A glutamate, set between a threonine and a proline in a loop following a short strand, marked this site on YfaE, the class I ribonucleotide reductase maintenance protein of an unclassified Pseudoalteromonas. The binder was an antibody Fv, numbered sequentially along each chain. Every structure and effect on binding described here was computed, not measured.

The target sequence: MINIITSSKQHHSVKSKGTILESLEQGSVIHKSQCRAGICGYCKCKLKSGSVAYVTEPLGFMSSGEILPCISIANGNIEIES

The starting design: VH: QVQLQQSRAELARPGASVKMSCKASGYGATKYALQWVKQRPGQALEWIGYIIPLVGYSKNNQKFKDKATLTADKSSSTAYMQLSSLTSDDSAVYYCARQHKLNYYWGQGTTLTVSS VL: DIVLTQSPAILSVTPGDSVSLSCRASQSISNYLHWYQQRSHESPRLLITYATKLISGIPSRFSGNGSGTDFTLNINSVETEDFGMYFCQQVFTHSWTFGGGTKLEIK

The predicted pose of the binder on its target:
């Protein structure tokens, strides 16, 4: 399960299926995306709890605690801020 | 540096199955995808799929969906590929590969020979 | 599915010649293209990443250019060690595609 906290403090949950971005889309949670390949960084968001794995190594700069949903897979239950 | 150690060459009969391995060394070896690639003699490289050992997530080329099964042991950072229902078309060199920073590191390959 | 078409299939040259190898993608892949060298009986070796970035340890006579659908690998003043196969690879998707290759051989 991927738990999402919006900037307005609303909570959503989606099933983990594929990448985090794909899981959000399948759960009808809108999330920003552009390259979908881990290069542009537009999809980045904060990982509040849990951990992720990556299909490919992120190449762009990210702050501590950030992830790229377009190339990451949830490791069990996670919480992200969108 | 990242190093990928692949299992020894295999000789098999048609209809059998084989399971080959690729062990990754280095920190973070389970967090990133380990790729599998086929190359028949004198031919181009074919992508088979990948597995991410930490989470067990895999994705296969549709062509190999019923041919190749990808598994991993995260405690040993080892990926496995099982090829089933072998035919002579499966005779090839099989490579594993993994990204580290901007580079891709390749194993030495495992040669599979399928003969009567 | 993204198809990569390499040309020419075979390129025969004399050491010291400069050559260009072509790779064309069936759709735009931005700069998400890699170039590999493969000598006989060896694993592939990455030369160029993301169309233009030379990998550390690769001689400067290799260079890459292009974006979108048309990509070129250049070898200035071919040396005898450069003969072998060259492949392009797209990484625009998480499902890799390789080109058919160009064989660089001695004339």
């Amino acid at each position: 399960m991927i738990n999402i906290i919006t900037s307005s403090k609303q909570h959503h949950s989606v099933k983990s299926k594929g990448t985090i971005l794909e899981s959000l889309e399948q759960g009808s949670v809108i999330h920003k995306s552009q390259c979908r390949a881990g290069i542009c960084g537009y999809c980045k968001c904060k990982l509040k709890s849990g951990s992720v794995a990556y299909v490919t190594e992120p190449l762009g700069f990210m702050s501590s605690g950030e992830i790229l949903p377009c190339i990451s897979i949830a490791n069990g239950n996670i919480e992200i801020e969108s | 540096q990242v190093q990928l150690q692949q299992s020894r060459a295999e000789l098999a009969r048609p209809g059998a199955s084989v399971k080959m391995s690729c062990k990754a060394s280095g920190y973070g070896a389970t967090k990133y995808a380990l790729q599998w690639v086929k190359q028949r003699p004198g031919q181009a490289l074919e992508w088979i799929g990948y597995i991410i050992p930490l989470v067990g997530y895999s994705k296969n080329n549709q062509k190999f969906k019923d041919k190749a099964t990808l598994t991993a042991d995260k405690s040993s950072s080892t990926a496995y590929m099982q090829l089933s229902s072998l035919t002579s078309d499966d005779s090839a060199v099989y490579y594993c590969a993994r990204q580290h920073k901007l580079n891709y590191y390749w194993g030495q390959g495992t040669t599979l020979t399928v003969s009567s | 599915d993204i198809v990569l078409t390499q040309s020419p299939a075979i390129l025969s040259v004399t050491p010291g010649d400069s050559v260009s190898l072509s790779c064309r993608a069936s759709q735009s892949i931005s700069n998400y293209l890699h170039w590999y060298q493969q000598r006989s009986h060896e694993s592939p070796r990455l030369l160029i990443t993301y169309a233009t970035k030379l990998i550390s340890g690769i001689p400067s006579r290799f260079s890459g250019n292009g974006s979108g659908t048309d990509f070129t690998l250049n070898i200035n003043s071919v040396e005898t060690e450069d003969f072998g196969m060259y492949f392009c690879q797209q990484v625009f998707t998480h499902s890799w595609t390789f080109g058919g290759g160009t064989k660089l051989e001695i004339k």

That glutamate was E57. The heavy chain lay along the target's Y54 to L59 stretch and reached G18, I73 and N75, while the light chain met A37, I39, V55, L59 and C70. Each design was made from, and compared with, the best so far, the incumbent.

The first mutation, heavy-chain K31I, was predicted to be neutral for binding. This CDR-H1 position stopped packing against target Y54 but kept its backbone hydrogen bond there, which needs no particular side chain.

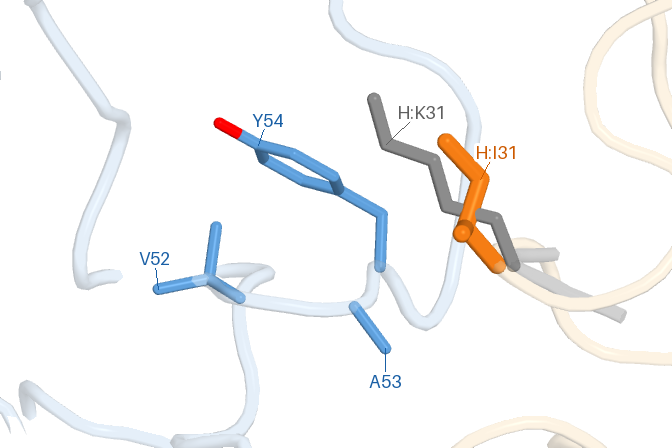
Heavy-chain K31I beside target A53 and Y54, with the old side chain gray, the new one orange and target residues blue. The close-ups each come from a single predicted structure, whose polar contacts are dashed; the text goes by what most predictions agree on, which may be fewer bonds.

In the presence of heavy-chain Y50D, predicted binding was greatly diminished. The CDR-H2 tyrosine had rested on target V55, and the variant had no reliable pose. A short, charged side chain was probably a poor cover for that valine.

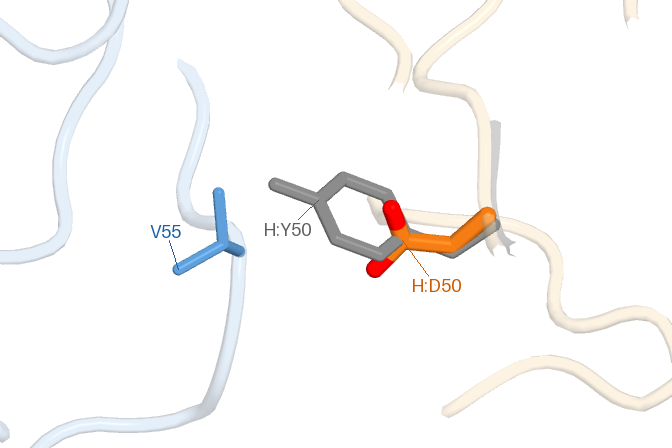
Heavy-chain Y50D near target V55.

Modelled binding for the heavy-chain Y32F and L54F variant was weaker than the incumbent's. F32 kept the tyrosine's contacts with target Y54 and E57 and added T56, while F54 packed against target N75, which the leucine had only grazed. These contacts did not explain the decline.

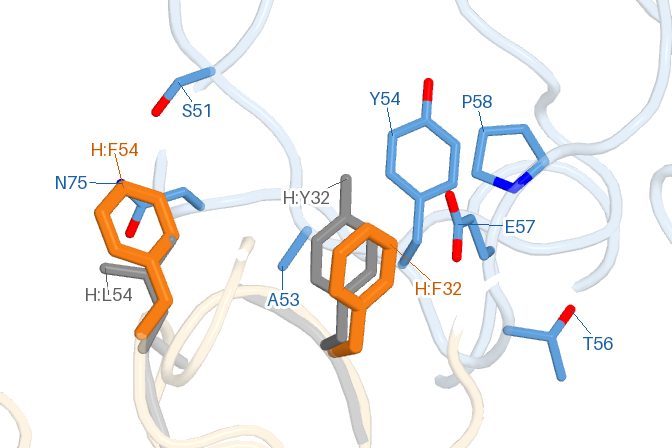
Heavy-chain Y32F and L54F with target Y54, T56, E57 and N75.

With heavy-chain H100R and K101R and light-chain T93D, the predicted hold tightened. In CDR-H3, H100 had only brushed target E57, whereas R100 packed against it and formed a salt bridge. R101 kept the lysine's backbone hydrogen bond to E57, and light-chain 93 still made no lasting contact. The charge pair was the likeliest cause, though untested alone, and all three mutations were carried forward.

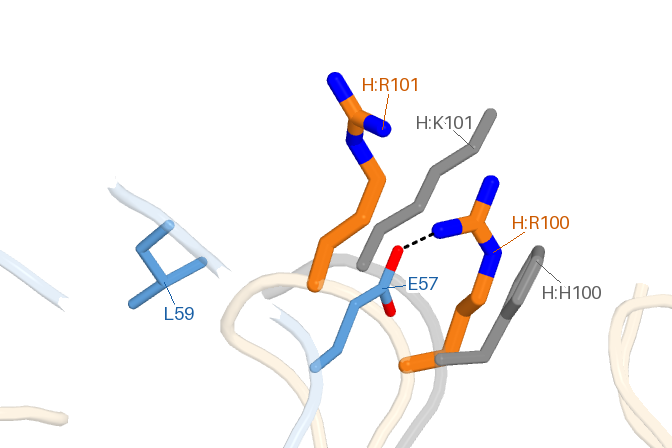
Heavy-chain H100R and K101R with target E57 and L59.

The binder was next changed by heavy-chain Y32I, A33W and V55E, and severe impairment was predicted. No dependable pose emerged. Heavy-chain A33 had sat against target Y54 and V55, perhaps leaving no room for tryptophan, and heavy-chain V55 had packed on target A53, I73 and N75, an unlikely home for a charge.

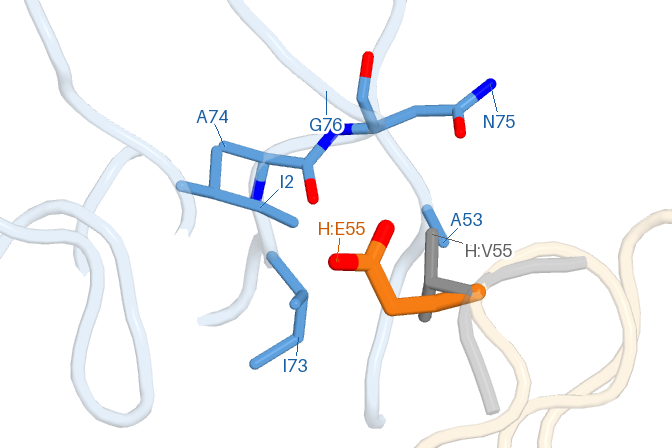
Heavy-chain V55E, laid onto the earlier design's pose, near target A53, I73 and N75.

Heavy-chain A33I with Y57I was computed to be strongly unfavorable. I57 lost the tyrosine's packing on target G18 and I73, and the backbone bond from position 33 moved from target Y54 to V55. The pose shifted, gaining some packing but pulling heavy-chain K31, Y50 and L54 off their partners. Either mutation could have been responsible.

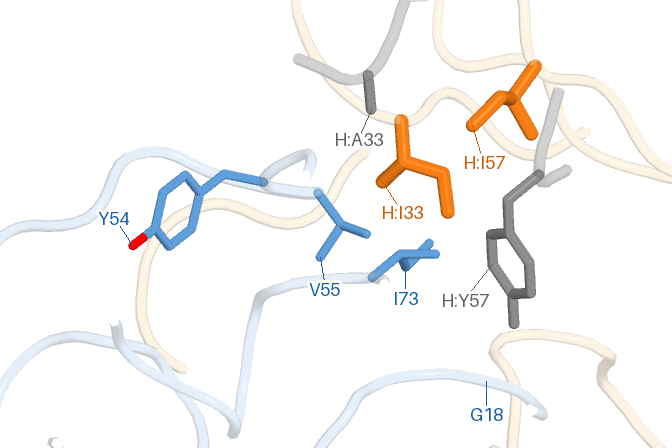
Heavy-chain A33I and Y57I with target G18, Y54, V55 and I73.

In the presence of heavy-chain Y50L and L54N, modelled binding was diminished. The old side chains had packed on target V55 and N75, respectively, and neither replacement made steady contact. The backbone bonds to target Y54 gave way to one with V55, and heavy-chain V55 left target I73. Leucine may have lacked the reach of the ring at position 50.

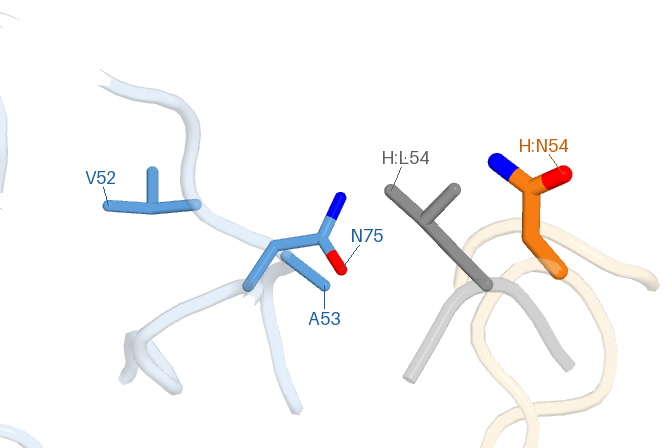
Heavy-chain L54N near target V52, A53 and N75.

Predicted binding for heavy-chain Y32I alone was about level with the incumbent's. Isoleucine kept the contact with target E57 and gave up Y54 and T56. The ring thus seemed dispensable, pointing to A33W, V55E or the combination as the cause of the earlier triple mutant's lost pose.

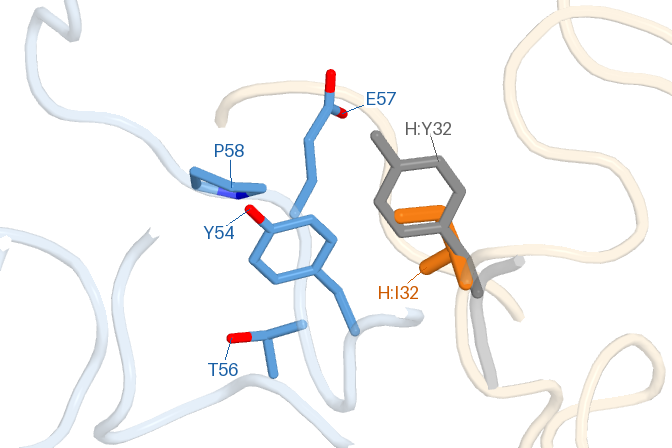
Heavy-chain Y32I with target Y54, T56 and E57.

With heavy-chain K31R, the expected hold was essentially unchanged. Packing on target A53 disappeared, but the backbone bond to Y54 survived, again suggesting that this side chain mattered little.

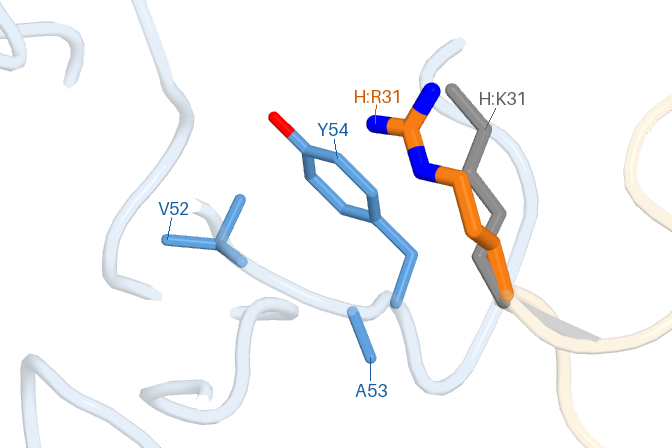
Heavy-chain K31R beside target A53 and Y54.

The next change was heavy-chain R100Y, and the predicted result was impairment. Tyrosine only skimmed target E57, losing both the packing and the salt bridge. This single mutation supported the value of a long, positive side chain here.

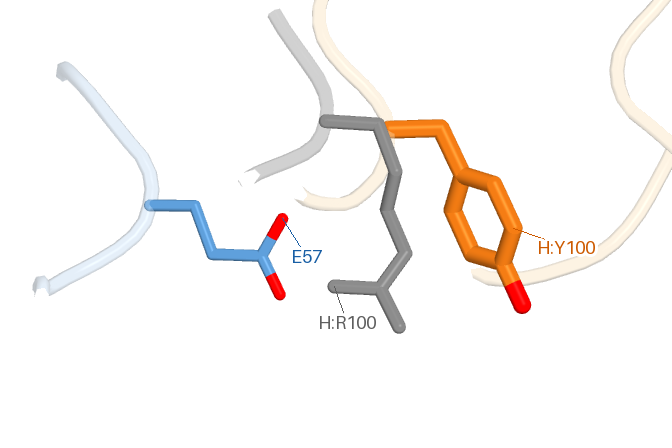
Heavy-chain R100Y near target E57.

Heavy-chain Q99R with light-chain Y50F was predicted to be favorable. R99 kept the glutamine's hydrogen bond to target T56, added one to the E57 backbone, and packed along E57 and L59. Light-chain F50 covered target I39 and L59 as the tyrosine had. Arginine's reach plausibly helped, though the pair was not separated, and both mutations entered the incumbent.

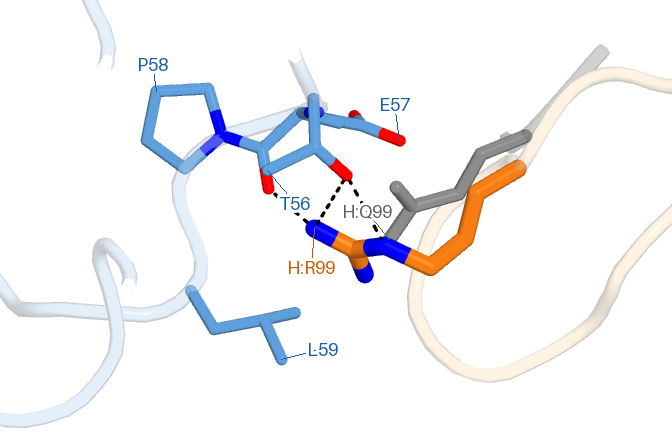
Heavy-chain Q99R with target T56, E57 and L59.

In the presence of heavy-chain Y57F, modelled binding appeared unaffected. Phenylalanine preserved the packing on target G18 and I73, so the hydroxyl seemed to add little. The incumbent kept its tyrosine.

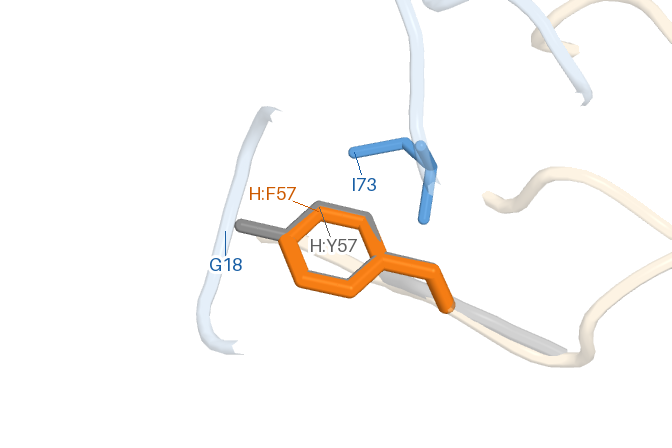
Heavy-chain Y57F with target G18 and I73.

Computed binding for the heavy-chain Y32H, I52F and Y57D variant was far weaker than the incumbent's. The original residues had covered target Y54 to E57, G18 and I73, and no credible pose remained for their replacements. Crowding at position 52 or swapping the ring at 57 for a charge might have been to blame.

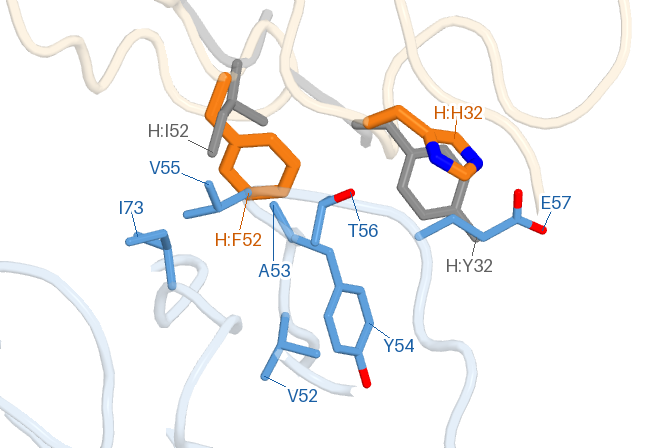
Heavy-chain Y32H and I52F, laid onto the earlier design's pose, near target Y54, V55, E57 and I73.

With heavy-chain I52Q, the predicted hold tightened. Isoleucine had simply packed on target V55, whereas glutamine hydrogen-bonded to the Y54 backbone and packed on Y54 and I73. Heavy-chain K31 and A33 gave up their backbone bonds to Y54, A33 bonding to target V55 instead. Heavy-chain Y27 reached target E57, R99 stopped packing on it, and K59 formed a salt bridge with target E22. The amide apparently suited the exposed strand edge, and this design became the incumbent.

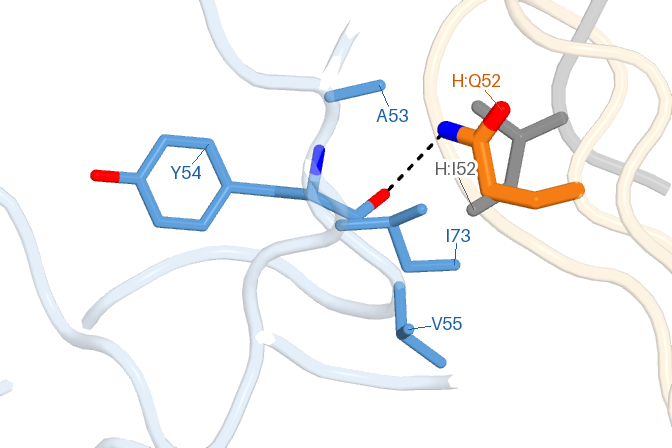
Heavy-chain I52Q with target Y54, V55 and I73.

The binder was then changed by heavy-chain Y27F and light-chain Y32H, and enhancement was predicted. F27 still packed on target E57, and light-chain H32 stayed against target C35 but lost the tyrosine's hydrogen bond to the Q34 backbone. The contacts offered no clear reason for the gain. Both mutations were kept.

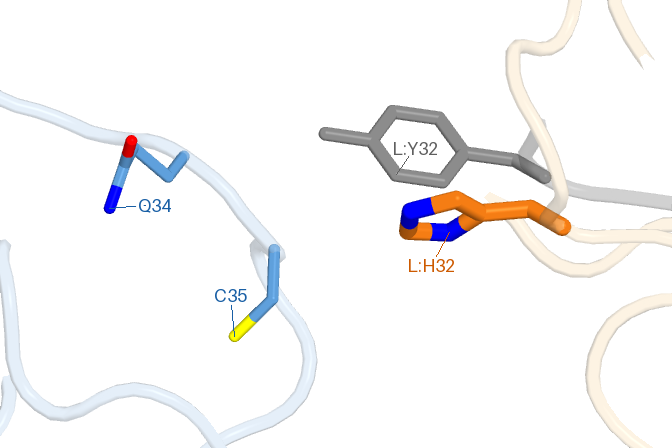
Light-chain Y32H with target Q34 and C35.

Heavy-chain V55T and R99Q with light-chain D93S were computed to be strongly unfavorable. T55 kept target N75 but lost A53 and I73. Q99 still touched target T56, without the arginine's hydrogen bonds to it and to the A37 and E57 backbones. Light-chain D93 had by then formed a salt bridge with target R36, despite lying near the like charges of E22 and E25, and serine only grazed E22. A few new contacts elsewhere did not compensate, and no single loss could be blamed.

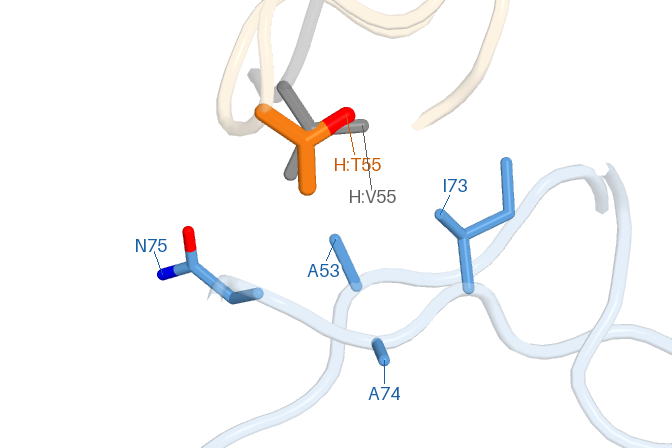
Heavy-chain V55T near target A53, I73 and N75.

The best design overall carried heavy-chain Y27F, I52Q, Q99R, H100R and K101R and light-chain Y32H, Y50F and T93D. Its interface was confidently modelled, and its predicted binding was far better than at the start.

The final design: VH: QVQLQQSRAELARPGASVKMSCKASGFGATKYALQWVKQRPGQALEWIGYIQPLVGYSKNNQKFKDKATLTADKSSSTAYMQLSSLTSDDSAVYYCARRRRLNYYWGQGTTLTVSS VL: DIVLTQSPAILSVTPGDSVSLSCRASQSISNHLHWYQQRSHESPRLLITFATKLISGIPSRFSGNGSGTDFTLNINSVETEDFGMYFCQQVFDHSWTFGGGTKLEIK

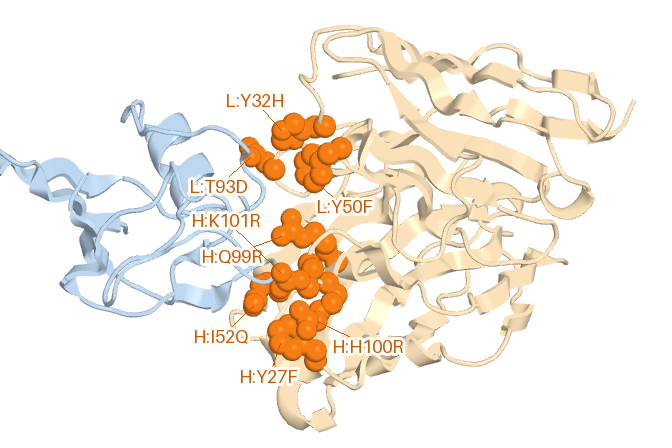
The final complex, with the target pale blue, the binder pale orange and side chains that differ from the start as orange spheres.

The predictions favored a binder built around target Y54 to E57. That meant arginines at heavy-chain 100 and 101 pairing with E57, another at 99 bonding to T56 and nearby backbone, and glutamine at 52 meeting the Y54 backbone. Around this polar core, they favored heavy-chain tyrosine 50 and a small residue at 33 against target V55, valine at 55 against A53 and I73, and an aromatic ring at 57 over G18. Heavy-chain L102 and light-chain F50 covered target I39, while heavy-chain K59 and light-chain D93 supplied peripheral salt bridges, none tested alone. Heavy-chain 31 and 32 tolerated some change. The clearest things to avoid were aspartate at heavy-chain 50 and loss of the charge at 100 and, on evidence from combined mutations only, bulk at 33 or 52 and acidic residues at 55 or 57.